Side-chain replacements in a nanobody against a putative PAS/PAC sensor protein

The target was a putative PAS/PAC sensor protein from Synechococcales.

Target sequence: MADLDSEKVTIDQLRGTALPFLRADQEGIVVEINEAFQQVYGWLPDDILGRSLGLILPTFFKDAHHLGFSRFRITEGVGSEVLNHPLKLKTVCKDLREVESEHFIVAEREGSTWSFAATLTPLE

Starting nanobody: QVQLQESGGGLVQAGGSLRLSCTTSGFTSSIRQFSWFRQAPGEEREFVGAISRSGAYTDYADSVKGRFTISRDNAKNTFYLQMNSLKTEDTAVYYCAAGRLALLRIERLLDYWGQGTQVTVSS

Here is the predicted structure of the unmutated complex.
């Protein structure tokens, strides 16, 4: 099938949802969150913009996630199995509660760098 | 294995109200969202609104925001579209849909669809 790229969800599509949303640069630094993310997980822009997205991951994932970003950049996204499908992960709130959540993560090439975005939804 | 059936469509005067229902049946435990789409003759199907399984998140197309409301009744396995202040532009076949992902608004991610119910708004 020649339309594999037509099935990908874009960052703009994720941003256009009403779901909790965040975007990070290729170093994993949070550059954008929406109000839904703030309301659900308790992080305000001053708390998290410019900080590592590792703040919202359980401790045992923080180092592995950081290494995954480096590998992704080197391989230019080849073989990534975490993108474009739902992941069940705990999301760490500002008050340190861990909330089981569906993460849906996408990545887009922007010139010479990568941009990453996700929606995060508490599991019901 | 999930089946959806719309009901409640019909003819209504502009400015009026109408409530659509979508009854879900089958194995629904994997469903994470419930959505309404519509299609007018000669146009592509467009998003109307969606609600997450928990009810905590709703989303609406700009053209219907403030006039349409989606709700669920967990006890009846049914979700609804309350349409108020109807306009002739709202004339369309309305489809309910459900998906296994919580991502709202994105049509190609919806796994299950009803057959549609006609809504006609006369001036």
């Amino acid at each position: 099938m020649a339309d594999l790229d037509s099935e990908k969800v874009t960052i703009d599509q994720l941003r256009g949802t009403a779901l909790p949303f965040l975007r990070a640069d290729q170093e994993g630094i949070v550059v954008e969150i929406n109000e839904a993310f703030q309301q659900v997980y308790g992080w305000l822009p001053d708390d998290i913009l410019g900080r590592s997205l590792g703040l919202i991951l359980p401790t045992f994932f923080k180092d592995a996630h950081h290494l995954g970003f480096s590998r992704f950049r080197i391989t230019e996204g080849v073989g990534s199995e975490v993108l474009n499908h739902p992941l069940k992960l705990k999301t760490v709130c500002k008050d340190l509660r861990e909330v089981e959540s569906e993460h849906f993560i996408v990545a887009e090439r922007e010139g010479s760098t990568w941009s990453f975005a996700a929606t995060l939804t508490p599991l019901e | 294995q999930v089946q959806l059936q719309e009901s409640g469509g019909g003819l209504v005067q502009a400015g009026g109200s109408l409530r659509l229902s979508c009854t879900t049946s089958g194995f629904t435990s994997s469903i994470r969202q419930f959505s309404w789409f519509r299609q007018a003759p000669g146009e592509e199907r467009e998003f109307v609104g969606a609600i997450s399984r928990s009810g905590a998140y709703t989303d609406y197309a700009d053209s219907v925001k403030g006039r349409f409301t989606i709700s669920r009744d967990n006890a009846k396995n049914t979700f609804y579209l309350q349409m108020n202040s109807l306009k002739t532009e709202d004339t369309a076949v309305y489809y309910c849909a459900a998906g296994r992902l919580a991502l709202l608004r994105i049509e190609r991610l919806l796994d299950y669809w009803g057959q549609g119910t006609q809504v006609t708004v006369s001036s």

No experiment underlies these structures or binding outcomes; all were computed predictions.

The first mutant put valine in place of Leu103 in the binder's CDR3 (numbering is sequential along each chain). The starting nanobody had no reliable pose on the target, so the leucine's partners were unknown. According to the prediction, valine made the binder worse at holding the target. Its pose was also uncertain, so contacts could not explain the loss.

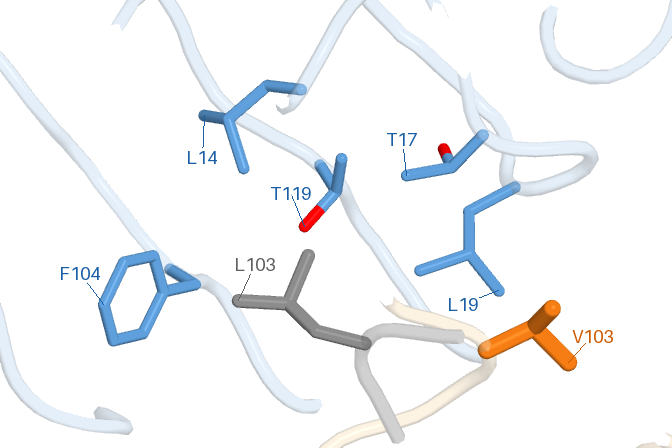
Valine (orange) in place of binder Leu103 (gray), with target Leu14, Thr17, Leu19, Phe104 and Thr119 (blue). Throughout, dashed lines are the polar contacts of just the one model drawn; the text counts only contacts that most of the models share.

The next mutant had glutamate in place of Arg108, a CDR3 residue whose contacts were likewise unknown. Against the parent sequence, the best design so far, it was predicted to be a poorer binder. Reversing the charge may have been unfavorable, but no dependable pose showed how.

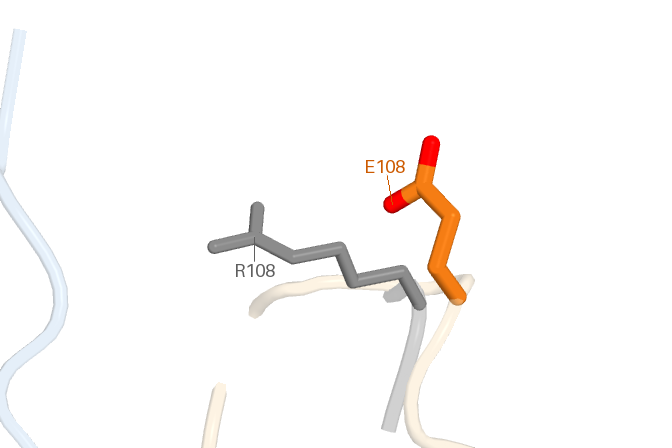
Glutamate in place of binder Arg108, with the old binder laid onto the new pose and no target residue near enough to draw.

In CDR1, lysine went in place of Arg32, which had no assignable partners. By the model's reckoning, this mutant bound more weakly than the parent sequence. Its placement stayed uncertain, though positive charge alone seemed insufficient to stand in for arginine.

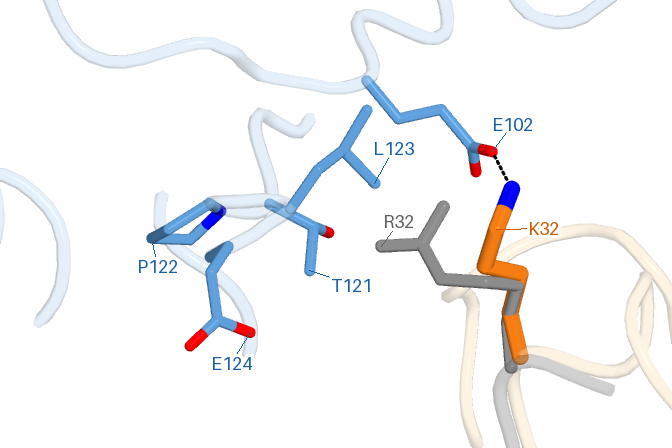
Lysine in place of binder Arg32, with target Glu102 and Thr121 through Glu124.

Histidine was then tried in place of the same Arg32. The predicted consequence was weakened binding. Histidine is shorter and mostly uncharged, but without a trustworthy pose the cause remained open.

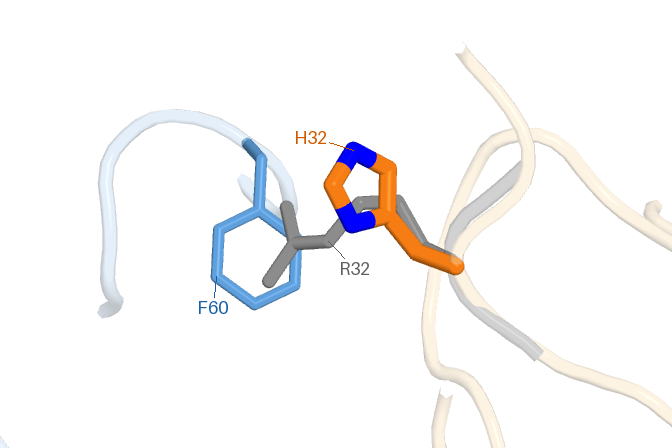
Histidine in place of binder Arg32, with target Phe60 and the old binder laid onto the new pose.

Phenylalanine went in place of Ile106 in CDR3, another residue with unresolved contacts. With this replacement, the computed verdict was impaired binding. The complex remained too uncertain to say why, and the starting design stayed the parent sequence.

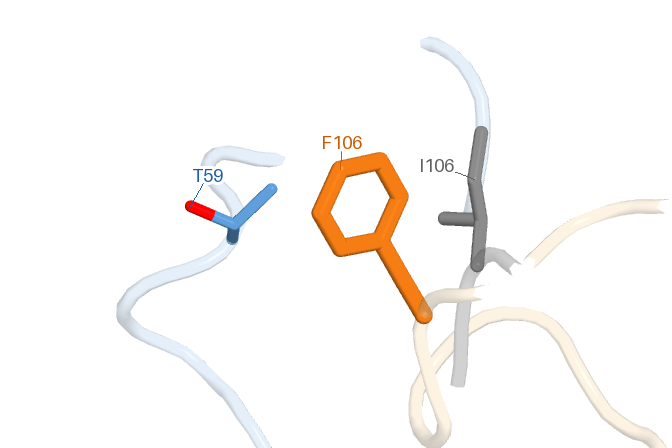
Phenylalanine in place of binder Ile106, with target Thr59 and the old binder laid onto the new pose.

In CDR2, valine went in place of Ser52, whose partners were also unknown. According to the prediction, this made the binder better at holding the target. A credible pose emerged, with the valine against target Thr121. Its branched, nonpolar side chain plausibly suited the threonine's methyl group better than serine did. Val52 was carried forward.

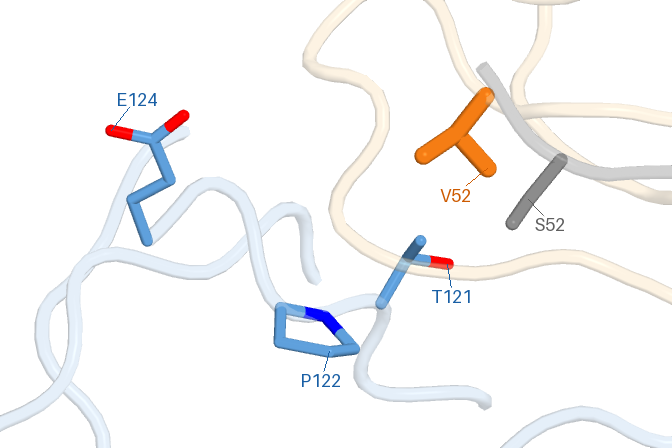
Valine in place of binder Ser52, with target Thr121, Pro122 and Glu124.

Next came phenylalanine in place of Tyr57 in CDR2. The tyrosine hydrogen-bonded to the backbone of target Ala18 and rested on Leu19, Pro20 and Pro122. Against the parent sequence, binding was predicted to be about unchanged. The new ring lost the bond, kept the packing and added target Val40, while binder Ile106 left target Thr17. Gains and losses may have cancelled, and tyrosine stayed.

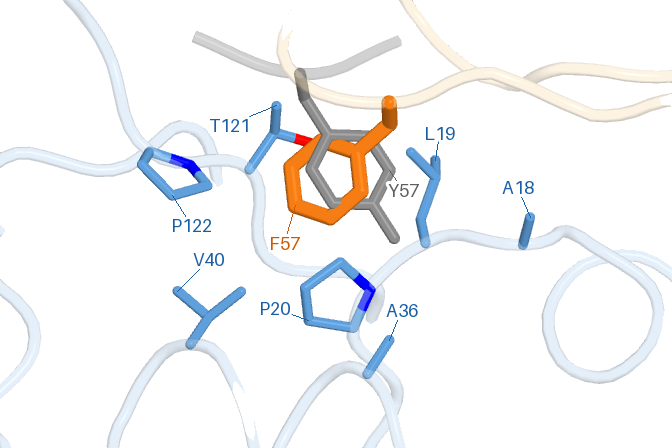
Phenylalanine in place of binder Tyr57, with target Ala18, Leu19, Pro20, Val40 and Pro122.

Serine went in place of Leu101, a CDR3 residue lying against target Pro86 and Phe104. By the model's reckoning, this mutant was a far stronger binder than the parent sequence. Serine still touched Pro86 and formed a hydrogen bond to target Glu102. Elsewhere, binder Arg32, Ile106 and Leu109 gained contact with target Leu123, Val9 and Phe104, respectively, while binder Leu103 lost target Val9 and Ile106 lost target Thr17. A small hydroxyl-bearing residue probably suited the nearby carboxylate and let the loop settle differently. Ser101 joined the parent sequence.

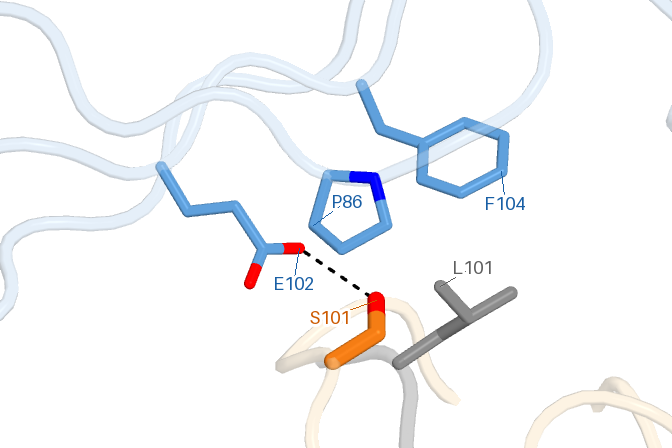
Serine in place of binder Leu101, with target Pro86, Glu102 and Phe104.

Lysine then went in place of Ser101, the partner of target Pro86 and Glu102. The predicted consequence was greatly weakened binding, and the nanobody could no longer be placed reliably. Although lysine's charge complements glutamate, both it and leucine fared far worse than serine, suggesting that there was little room here. Serine was kept.

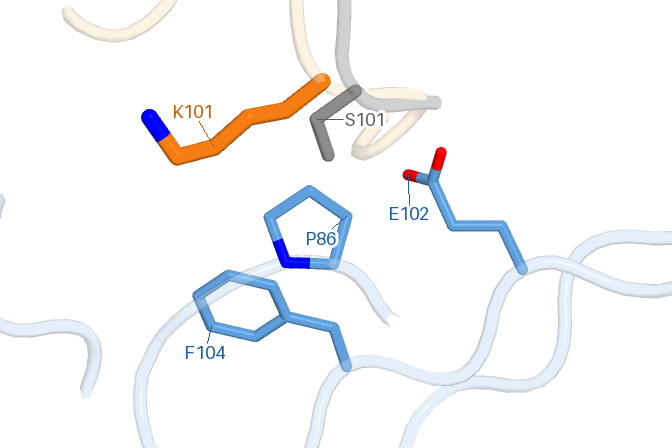
Lysine in place of binder Ser101, with target Pro86, Glu102 and Phe104.

Another mutant had lysine in place of Arg108, which leaned on target Glu7 and hydrogen-bonded to the backbones of Glu7 and Lys8. With lysine introduced, the computed verdict was essentially no change. It kept both interactions with Glu7, so the lost bond to Lys8 appeared dispensable. Arg108 remained.

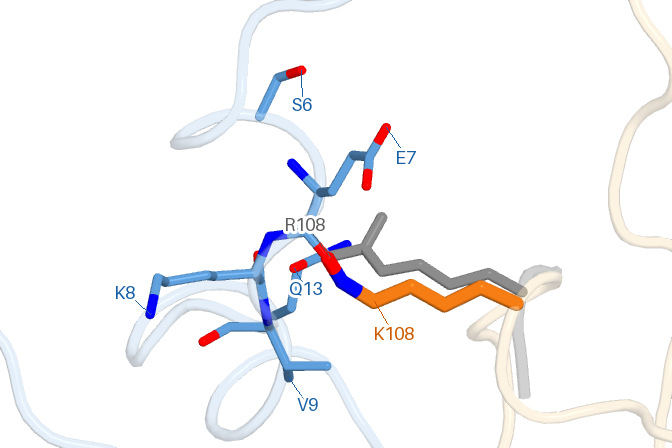
Lysine in place of binder Arg108, with target Ser6 through Val9 and Gln13.

Valine went in place of Ile106, which touched target Val9 and Gln13. According to the prediction, the binder was no better or worse at holding the target. The shorter side chain reached only Val9, suggesting that the Gln13 contact contributed little. Ile106 was retained.

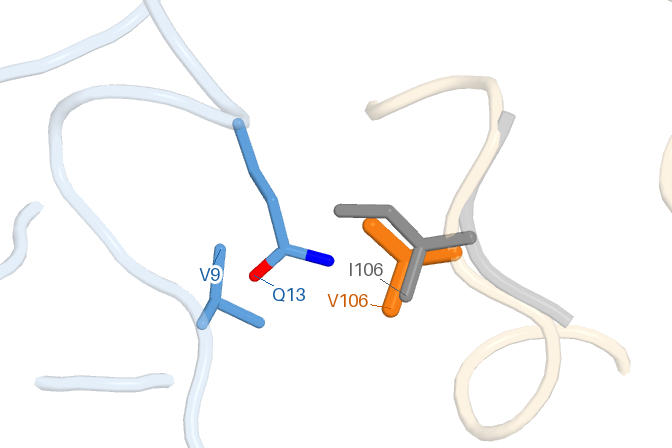
Valine in place of binder Ile106, with target Val9 and Gln13.

Tyrosine was tried in place of Arg32, which now formed a salt bridge with target Glu102 and lay against Leu123. Compared with the parent sequence, the mutant was predicted to bind about equally well. The salt bridge disappeared, but the ring met Leu123, where nonpolar packing may have compensated. Arg32 stayed.

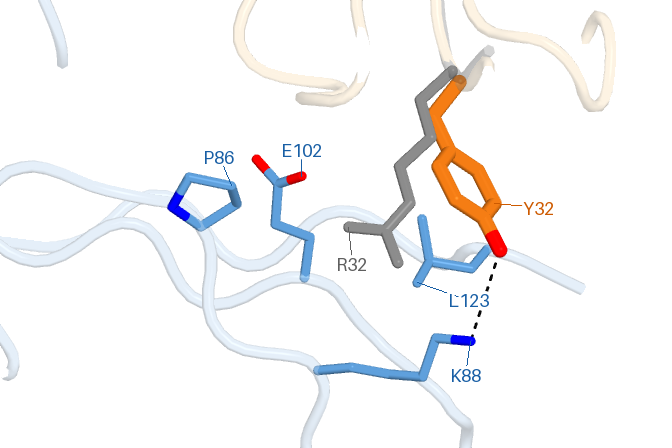
Tyrosine in place of binder Arg32, with target Pro86, Lys88, Glu102 and Leu123.

In CDR3, asparagine went in place of Ala102, which touched target Thr121 and hydrogen-bonded through its backbone to target Glu102. By the model's reckoning, this mutant was a weaker binder than the parent sequence. Asparagine kept those interactions and added packing against Glu102 and a hydrogen bond to Thr121, which binder Tyr57 now also touched. These gains did not explain the loss; perhaps burying a polar amide cost more than it returned. Alanine was kept.

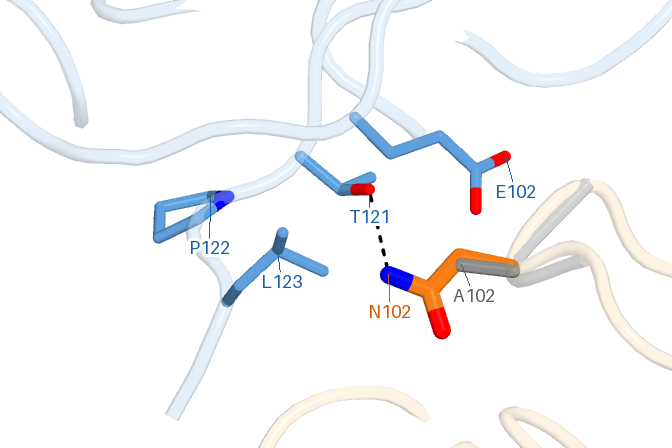
Asparagine in place of binder Ala102, with target Glu102, Thr121, Pro122 and Leu123.

Phenylalanine was tried again in place of Tyr57, this time with Ser101 present. Here the tyrosine rested on target Leu19, Pro20, Val40 and Pro122, with no hydrogen bond to Ala18. The predicted consequence was strengthened binding. Phenylalanine held the same partners, and binder Asp59 and Arg105 gained contact with target Thr17. A hydroxyl that no longer bonded to the target was probably a burden on this nonpolar patch, which would explain why the same replacement had earlier been neutral. Phe57 entered the parent sequence.

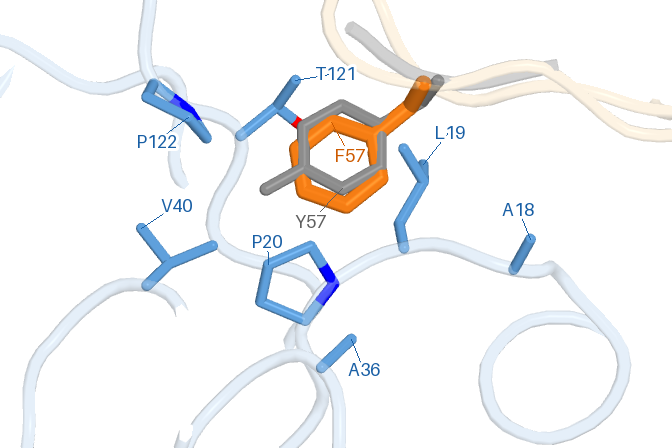
Phenylalanine in place of binder Tyr57, with target Leu19, Pro20, Val40 and Pro122.

Arginine went in place of Ala102, still in contact with target Thr121 and Glu102. With this replacement, the computed verdict was impaired binding. Arginine kept the backbone bond, lay along target Glu102, Thr121 and Leu123, and formed a salt bridge with Glu102. However, binder Arg32 lost its own hold on Glu102 and Leu123, so the newcomer apparently just displaced it. As with asparagine, the binder's ring at position 57 now met Thr121, hinting that extra bulk altered the fit. Ala102 remained.

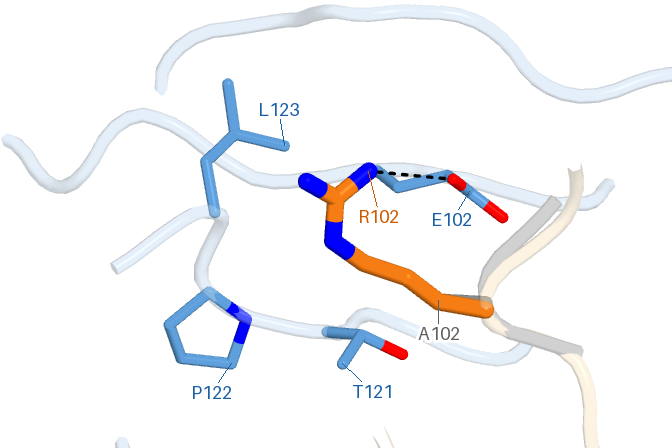
Arginine in place of binder Ala102, with target Glu102, Thr121, Pro122 and Leu123.

In CDR2, leucine went in place of Asp59, which touched target Thr17 and Ala18 and hydrogen-bonded to the latter's backbone. According to the prediction, the binder held the target about as well as before. Leucine met only Thr17, and binder Arg105 lost both its Thr17 contact and its bond to the backbone of target Gly16. Those polar bonds may have offered little over bonds to water. Asp59 was retained.

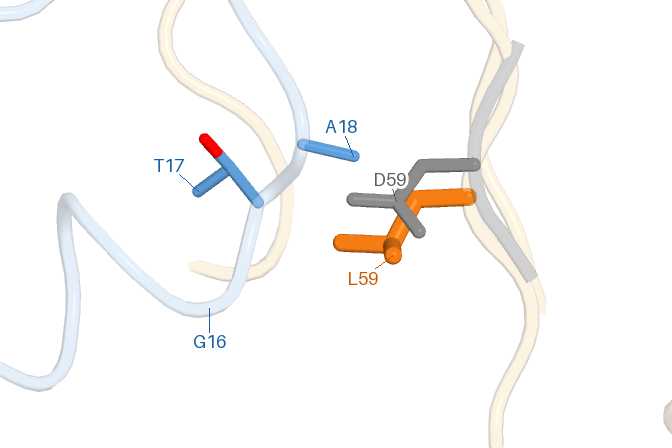
Leucine in place of binder Asp59, with target Gly16, Thr17 and Ala18.

Phenylalanine went in place of Leu104, a binder CDR3 residue resting on target Leu19. Against the parent sequence, binding was predicted to be about unchanged. The ring touched the same leucine and nothing more, so either nonpolar side chain seemed adequate. Leu104 stayed.

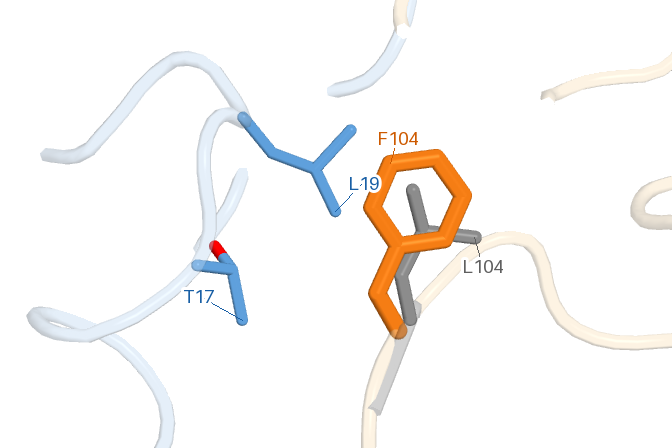
Phenylalanine in place of binder Leu104, with target Thr17 and Leu19.

The best design overall carried valine in place of Ser52, phenylalanine in place of Tyr57 and serine in place of Leu101. It was predicted to bind far better than the starting nanobody, with a confidently modelled interface.

Final sequence: QVQLQESGGGLVQAGGSLRLSCTTSGFTSSIRQFSWFRQAPGEEREFVGAIVRSGAFTDYADSVKGRFTISRDNAKNTFYLQMNSLKTEDTAVYYCAAGRSALLRIERLLDYWGQGTQVTVSS

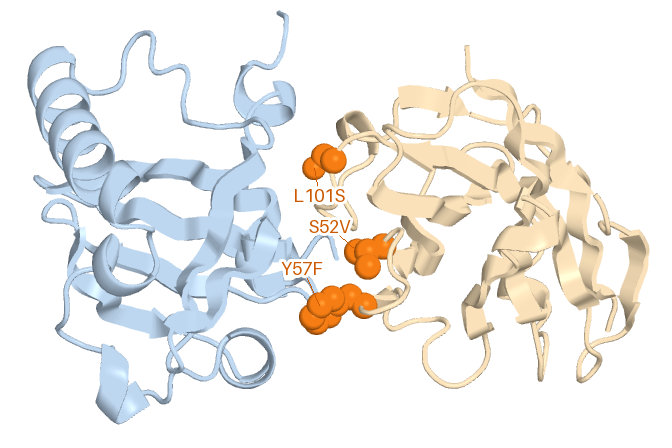
The whole final complex, with the target pale blue, the binder pale orange and the side chains that differ from the start as orange spheres.

The predictions favored small binder residues beside target Glu102: serine at 101 for its hydrogen bond, and alanine at 102, leaving room for Arg32 to reach target Glu102 and Leu123. With Ser101 present, they preferred phenylalanine at 57 on the nonpolar patch of target Leu19, Pro20, Val40 and Pro122. They also preferred valine to serine at 52, although it was not among the final direct contacts.

Nonpolar CDR3 residues carried much of the remaining interface: Leu103 on target Val9, Leu14, Phe104 and Thr119, Leu104 on target Leu19, Ile106 on target Val9, and Leu109 on target Phe104. Binder Asp59, Arg105 and Arg108 bonded to the target's backbone. Tyrosine at 32, leucine at 59, phenylalanine at 104, valine at 106 and lysine at 108 were each tolerated without gain. On the less certain evidence of the starting design, the predictions disfavored lysine or histidine at 32, valine at 103, phenylalanine at 106 and glutamate at 108. Their clearest warning was against larger side chains at 101 and 102, even ones whose charge complemented the target.